A binder for this site has to satisfy two kinds of chemistry at once. Greasy side chains from a strand and a helix lie exposed side by side, inviting oily contact, while charged residues sit close by and backbone groups along the strand's edge look for hydrogen-bond partners. The target is the iron-molybdenum cofactor biosynthesis protein from a candidate division WOR-3 bacterium, and the binder is a nanobody. Everything below is computed, not measured: the structures are modelled, and each verdict on binding comes from a model's own judgement of the interface.

Target sequence: MIKKIATASEDGKVLSSHFGRAKGFVIIEVENSEIKSISFVPNSEPCGNHECDEYHGEHHSRGSKHERILKNLEGVDIVIAGGMGGAIYEELKRAGKQVFITDQRDIMEAIKLLLEGKLDNLEELLH

Starting nanobody: QVQLQESGGGVVGPGGSLRLACAFSGRTDDIELSAWFRQTPGEERDFVAAIFEKFGFTSYGDFVEGRFTITRDNAKNTVNLQMNFLKPEDTADYYCAASQGESDIDNMDYWGQGTQVTVSS

A model of the two together, with the target as the first chain:
Amino acid sequence: MIKKIATASEDGKVLSSHFGRAKGFVIIEVENSEIKSISFVPNSEPCGNHECDEYHGEHHSRGSKHERILKNLEGVDIVIAGGMGGAIYEELKRAGKQVFITDQRDIMEAIKLLLEGKLDNLEELLH
Amino acid sequence: QVQLQESGGGVVGPGGSLRLACAFSGRTDDIELSAWFRQTPGEERDFVAAIFEKFGFTSYGDFVEGRFTITRDNAKNTVNLQMNFLKPEDTADYYCAASQGESDIDNMDYWGQGTQVTVSS
């Protein structure tokens, strides 16, 4: 069975402690503990700091930002981050995703621990 | 166009070591995935190891069990496979592969001609 894992990151290698504000997501597909593919999906800042196709003020509602994140993570089974807000955490879980908040800094190490069933979910790192 | 040429194959006894090299030539600046595969006649090709170049990640087939290491040598423009503790079941043709598109080991763009590794008991 293929599983899709998303990790929030600024540089593609280190887990971000700010899930919703990370530069993007590393999407990792795993089959039988073998990494089959890796891609990076940019997480655009809310409109107001950059060019957009649609007009938006610099002020975005929390719901609009979370909706964009959930769309970018469609089909993702597991989410790993160094931290995130409680609201998006609950929305991801409600969307059926397994979520791990971790103090691991390196994405590769976090993935290894996950695949071994040894990655803990540290809810005290929510903000 | 990217051209791949393997070298370093040969015959060794069980427990021995070999180092395979894959030399890249042509338009190599945008290679995103480099990999080694192996195949015995009449069998499906097996994934051995990969470097996801864009991300700096490595992946290994389950049978490797920590015995092989894939590395990039930028000075020589090669991707190398260090194989240690070789077993008779590692006997195969070893192929280098590369991709400029998506980083997906099931969709490689370029293949080398192969180099034979024989581990005789």

Numbering runs straight along each chain, not by an antibody scheme. In the starting model, the binder's CDR2 brings F52, F55 and F57 against the target's strand residues I35 to F40 and its helix residues I107 and M108. S59 hydrogen-bonds through its side chain to the backbone of the target's I35. In CDR3, S103 and I105 pair backbone to backbone with the target's I38 and K36, and D104 lies against S37. From the framework, D62 makes a backbone hydrogen bond to the target's E34, although both carry negative charge.

## Variant 1: positions 56, 57 and 59

What happens when three CDR2 edits arrive together: G to W at position 56, F to S at position 57, and S to F at position 59?

The variant is predicted to diminish binding severely, so the starting design remains the current lead. Before the edits, G56 has no steady contact, F57 lies against the target's I38, I107 and M108, and S59 bonds to I35. Afterwards the model offers no pose it trusts. Swapping a large greasy residue for a small polar one at 57 may hurt, but the three edits can't be separated.

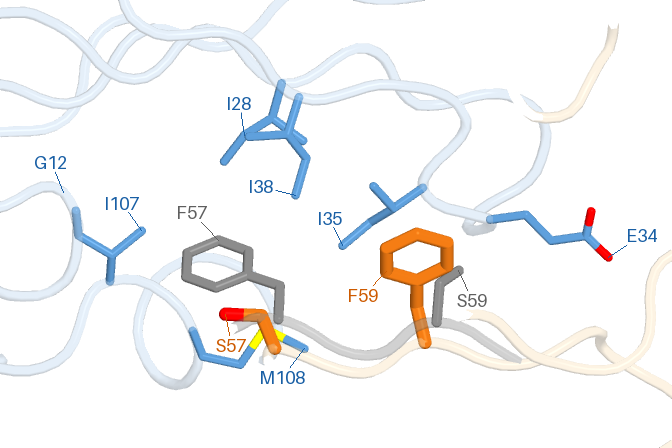
Close-up of the edits F to S at position 57 and S to F at position 59, laid onto the earlier pose near the target's I35, I38, I107 and M108, with old side chains gray, new ones orange and target residues blue. In every panel, a dashed line is a polar contact in that particular model; the discussion ignores those that don't recur across predictions.

## Variant 2: positions 55 and 57

Suppose CDR2 takes F to Y at position 55 and F to M at position 57. Does the greasy patch accept them?

Predicted affinity increases, and this variant becomes the current lead. Y55 still covers the target's I38 and S39, now reaches V26, and its side chain hydrogen-bonds to the backbone of F40. M57 keeps I38, I107 and M108 and adds I111. A long, greasy methionine plausibly suits this oily pocket, though the pair of edits shares the credit.

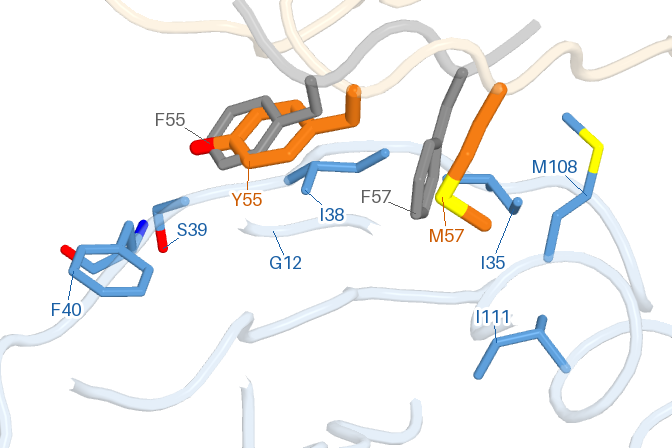
Close-up of the edits F to Y at position 55 and F to M at position 57, near the target's I38, S39, F40, M108 and I111.

## Variant 3: position 55

If the hydroxyl stays but the ring goes, as with Y to T at position 55, is that enough?

The modelled interaction gets much weaker, and the current lead stands. Y55 had spanned the target's V26, I38 and S39 while bonding to F40's backbone; with T55 no dependable pose emerges. Threonine is probably too small to replace the aromatic surface.

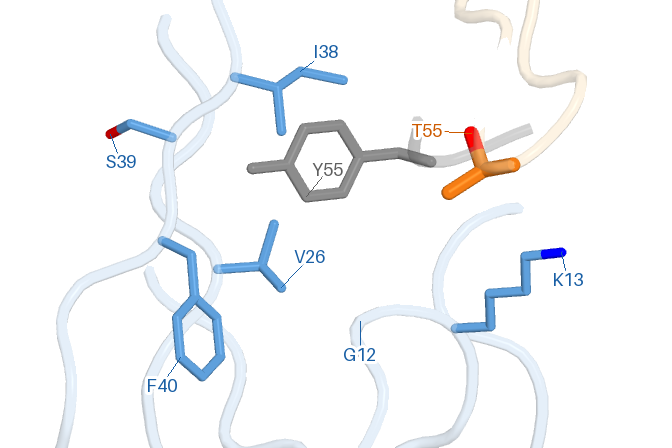
Close-up of the edit Y to T at position 55, laid onto the earlier pose near the target's V26, I38, S39 and F40.

## Variant 4: positions 55, 57 and 105

What does the model make of Y to F at position 55, M to T at position 57 and, in CDR3, I to F at position 105?

Together they are predicted to diminish binding by a wide margin, and none is carried forward. The lead's Y55 bonds to the target's F40, its M57 sits among I38, I107, M108 and I111, and its I105 lies on K36 while pairing with that residue's backbone. The variant has no reliable pose to compare. The shorter, more polar T57 is one plausible weak point, but nothing here isolates it.

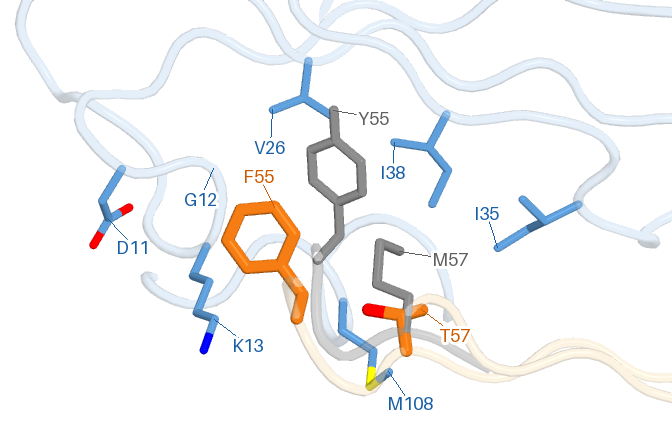
Close-up of the edits Y to F at position 55 and M to T at position 57, laid onto the earlier pose near the target's V26, I35, I38 and M108.

## Variant 5: position 57

Can a charged side chain work where the methionine sits, with M to E at position 57?

Predicted affinity decreases sharply, leaving the current lead in place. M57 is surrounded by the target's I38, I107, M108 and I111, and the model finds no convincing pose for E57. The likely reason is that a negative charge gains nothing among greasy neighbours and pays to leave water.

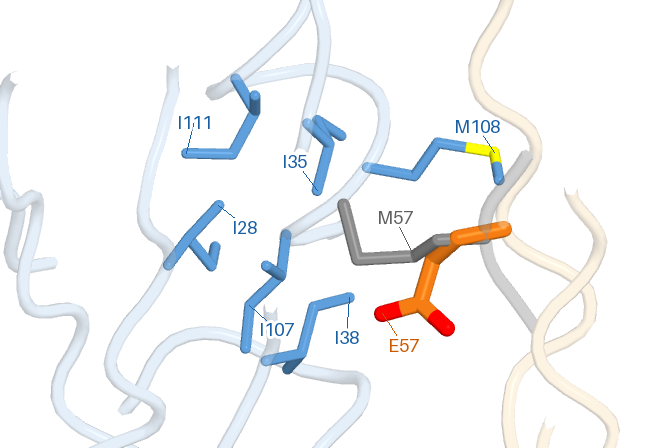
Close-up of the edit M to E at position 57, laid onto the earlier pose near the target's I38, I107, M108 and I111.

## Variant 6: position 55

Could a compact polar side chain do the tyrosine's job, through Y to N at position 55?

Binding is predicted to fall far below that of the current lead, which is kept. Y55 offers both a ring against the target's V26, I38 and S39 and a hydrogen bond to F40's backbone. N55 can hydrogen-bond in principle, but it is small and polar, which probably suits the greasy part of this surface poorly. Its pose is too uncertain to read contacts from.

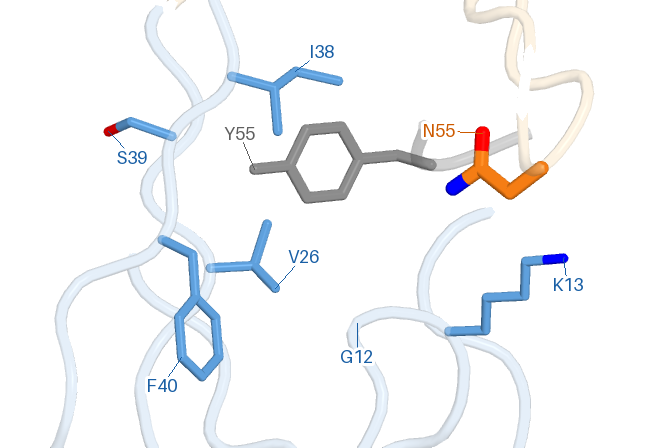
Close-up of the edit Y to N at position 55, laid onto the earlier pose near the target's V26, I38, S39 and F40.

## Variant 7: positions 52 and 105

How much bulk do the two loops need, if CDR2 takes F to V at position 52 and CDR3 takes I to T at position 105?

The modelled interaction gets far weaker, and the lead is unchanged. F52 had covered the target's I35, K36, S37 and I38, and I105 had rested on K36 while pairing with its backbone. Both replacements shrink greasy surface, a plausible cause of the loss, but the model settles on no firm pose and the edits can't be told apart.

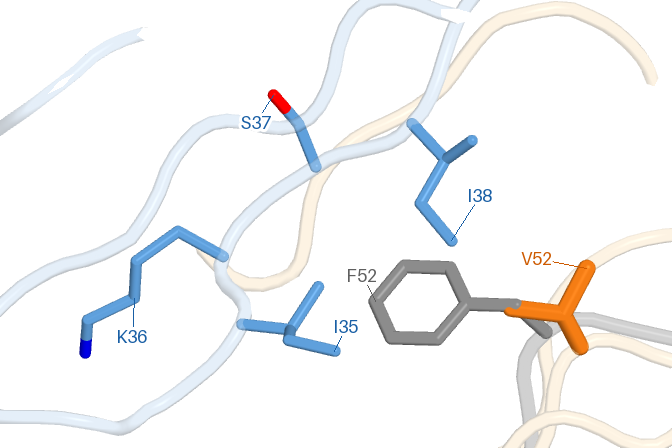
Close-up of the edit F to V at position 52, laid onto the earlier pose near the target's I35, K36, S37 and I38.

## Variant 8: positions 102, 103 and 104

Three neighbours in CDR3 change at once: E to T at position 102, S to I at position 103, and D to S at position 104. Does the loop tolerate it?

This variant is predicted to diminish binding heavily, so the lead holds. E102 had no steady contact, S103 paired its backbone with that of the target's I38, and D104 lay against S37. With no trustworthy pose, the contacts can't say which edit matters.

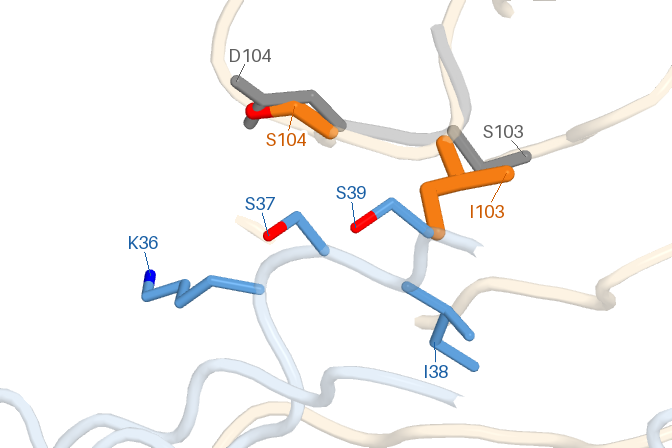
Close-up of the edits S to I at position 103 and D to S at position 104, laid onto the earlier pose near the target's K36, S37, I38 and S39.

## Variant 9: positions 55, 56 and 58

CDR2 now takes Y to F at position 55, G to A at position 56 and T to F at position 58. Is a greasier loop a better one?

The set is predicted to boost binding, and it becomes the current lead. F55 gives up the hydrogen bond but lies against the target's V26, I38, S39 and F40. F58 now covers M108, which T58 only grazed, while A56 makes slight contact there and the unchanged M57 adds I28. Extra greasy contact may outweigh the lost hydrogen bond, although no single edit can claim the gain.

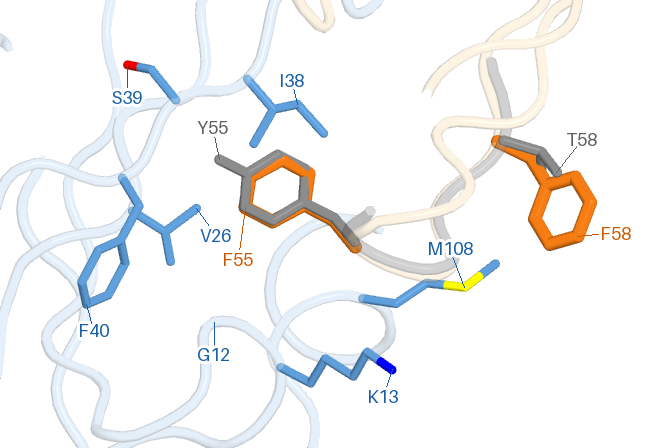
Close-up of the edits Y to F at position 55 and T to F at position 58, near the target's V26, I38, S39, F40 and M108.

## Variant 10: position 55

Is greasiness alone sufficient here, or does the ring matter? The test is F to L at position 55.

Predicted affinity drops steeply, and the current lead remains. F55 touches the target's V26, I38, S39 and F40; L55 yields no pose worth trusting. Leucine is greasy too, so the missing aromatic ring is the likelier problem.

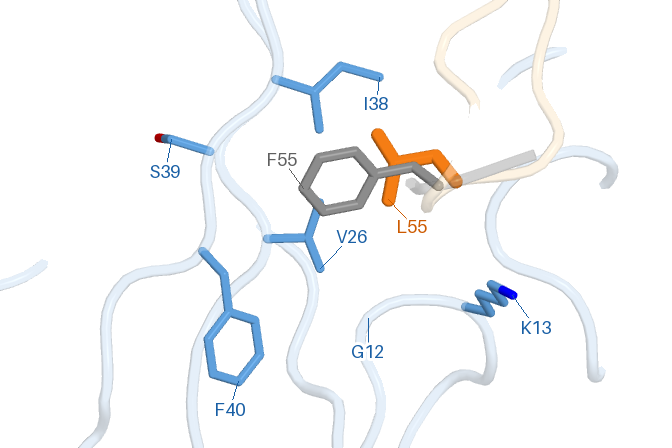
Close-up of the edit F to L at position 55, laid onto the earlier pose near the target's V26, I38, S39 and F40.

## Variant 11: position 104

What if the charge at the tip of CDR3 is reversed, with D to R at position 104?

The modelled interaction gets stronger, and this single edit gives a new current lead. D104 only lay against the target's S37. R104 keeps that contact, adds a hydrogen bond to S37 and forms a salt bridge with E29. D62 stops packing against E34, evidently a tolerable loss. A positive charge facing the target's negative E29 is the natural explanation.

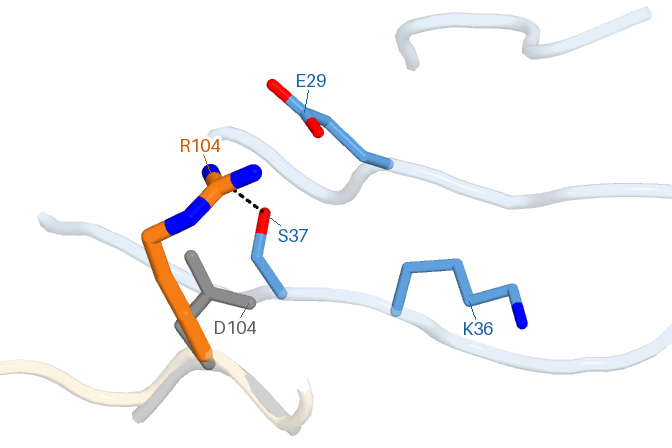
Close-up of the edit D to R at position 104, near the target's E29, K36 and S37.

## Variant 12: position 55

With R104 in place, does F to L at position 55 fare any differently?

Again the edit is predicted to diminish binding greatly, and the lead keeps its phenylalanine. This time there are contacts to compare. F55 spans the target's G12, V26, I38, S39 and F40, whereas L55 retains only F40. Nearby, M57 loses I28 and F58 loses M108. The smaller, ringless side chain probably covers too little of the surface.

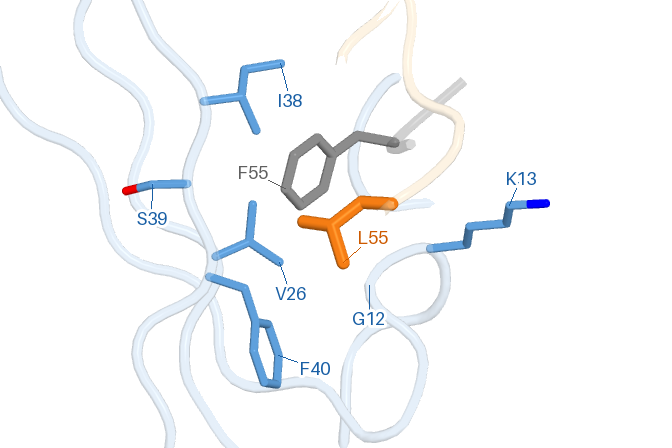
Close-up of the edit F to L at position 55, near the target's G12, V26, I38, S39 and F40.

## Variant 13: positions 55, 58 and 105

Can more polar side chains take over at F to Q at position 55, F to Y at position 58 and I to T at position 105?

Predicted affinity decreases by a large amount, and none of the three is kept. They replace F55's broad contact, F58's cover over the target's M108 and I105's packing on K36. Added polarity on a greasy surface may be to blame, but there is no confident model of the result, and the edits remain entangled.

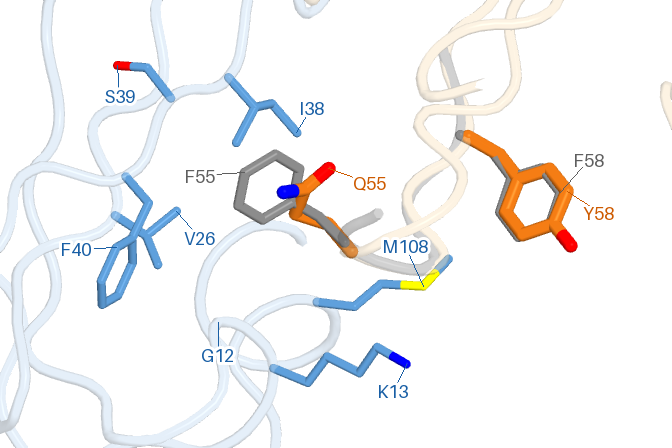
Close-up of the edits F to Q at position 55 and F to Y at position 58, laid onto the earlier pose near the target's V26, I38, F40 and M108.

## Variant 14: positions 57, 103 and 104

What follows from M to L at position 57, S to N at position 103 and R to D at position 104?

Binding is predicted to weaken drastically, so the current lead survives. L57 regains the target's I107 but loses I28 and I111. N103 keeps the backbone pairing with I38 and packs there as well. D104 retains S37 but loses the hydrogen bond and the salt bridge with E29. Losing that charge pairing fits the decline, without proving that it accounts for all of it.

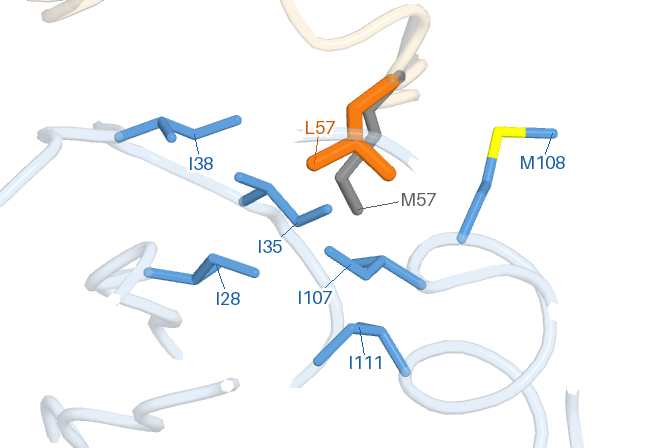
Close-up of the edit M to L at position 57, near the target's I28, I38, I107, M108 and I111.

## Variant 15: positions 54, 103 and 105

Here K to I at position 54 in CDR2 joins S to H at position 103 and I to V at position 105 in CDR3. Do such edits matter if the contacts survive?

The variant is predicted to diminish binding strongly, and the lead does not change. Yet I54 grazes the target's K13 just as K54 did, H103 still pairs with I38, and V105 still pairs with and packs on K36. The one listed loss is M57's contact with I111. These contacts don't explain so large a drop.

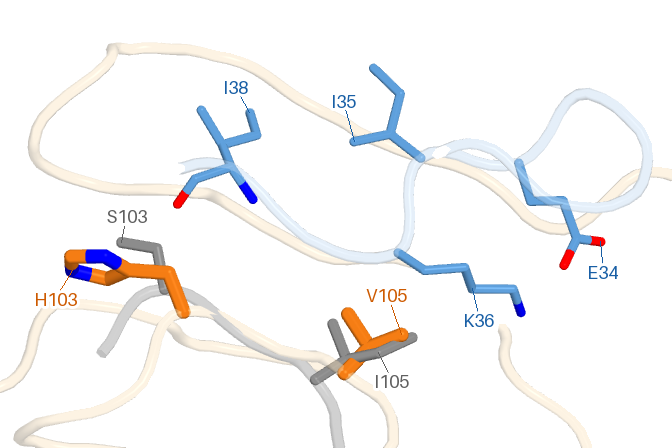
Close-up of the edits S to H at position 103 and I to V at position 105, near the target's E34, I35, K36 and I38.

## Variant 16: position 104

Can the loop do without its arginine, given R to P at position 104?

The modelled interaction gets weaker, a plain loss though not among the steepest, and R104 stays. P104 only brushes the target's K36 and S37, without the salt bridge to E29 or the hydrogen bond to S37. S103 also loses its backbone pairing with I38, and F58 its contact with M108. E102 gains packing on S39 and a side-chain hydrogen bond to F40's backbone, but this does not make up the difference. Proline carries no charge to offer E29, the simplest reason for the loss.

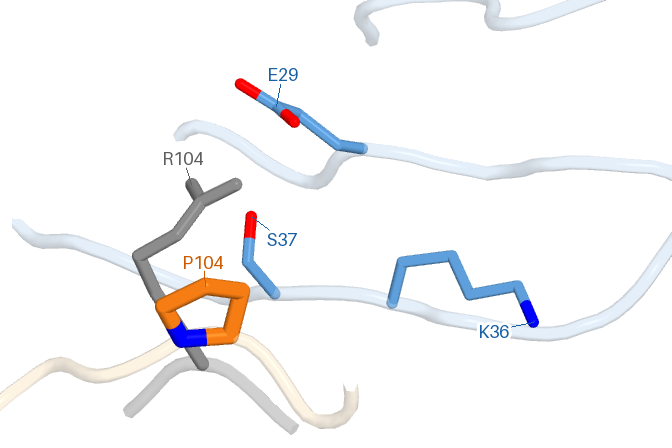
Close-up of the edit R to P at position 104, near the target's E29, K36 and S37.

## The best design overall

The lead after variant 11 is the best overall, and its predicted binding is far stronger than the starting design's. It differs from the start by A56, M57, F58 and R104; position 55 passes through tyrosine and returns to phenylalanine. The model is only moderately confident in this interface.

Best design: QVQLQESGGGVVGPGGSLRLACAFSGRTDDIELSAWFRQTPGEERDFVAAIFEKFAMFSYGDFVEGRFTITRDNAKNTVNLQMNFLKPEDTADYYCAASQGESRIDNMDYWGQGTQVTVSS

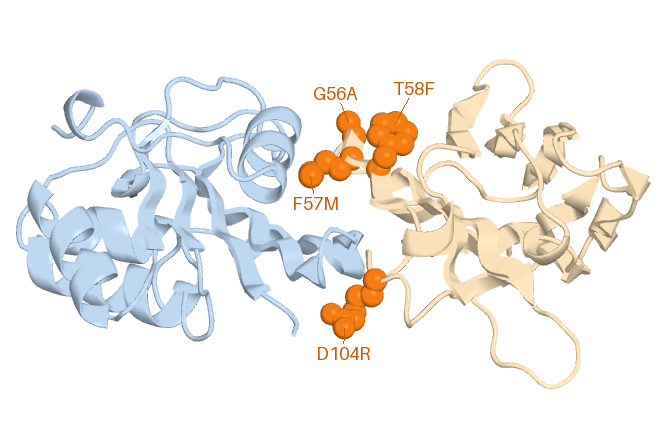
The whole final complex, with the target pale blue, the binder pale orange, and the side chains that differ from the start shown as orange spheres.

## What this target wants from a binder

The predictions favor a greasy CDR2 beside a CDR3 that supplies one well-placed positive charge. Position 55 gives the clearest lesson: it wants an aromatic side chain to cover the target's V26, I38, S39 and F40. Phenylalanine and tyrosine both appear in leads, while threonine, asparagine and leucine each fail as single edits.

Position 57 favors a greasy side chain facing I38, M108 and I111. Methionine serves in every improved design, and glutamate fails alone. Serine, threonine and leucine also appear in weaker variants, but always in company. At 58, phenylalanine covers M108, and at 52 it covers the strand from I35 to I38; neither position is tested alone.

Position 104 favors arginine, which can pair with the target's E29. Going from aspartate to arginine helps by itself, and going from arginine to proline hurts by itself. At 103 and 105, backbone pairing with I38 and K36 is worth preserving, yet variant 15 keeps it and still falls far behind, so pairing alone is not enough. Serine at 59 and the backbone bond from D62 persist in the best design, but their separate worth is unknown.

What the predictions advise against is a small or polar residue at 55, a negative charge at 57, and the loss of the positive charge at 104.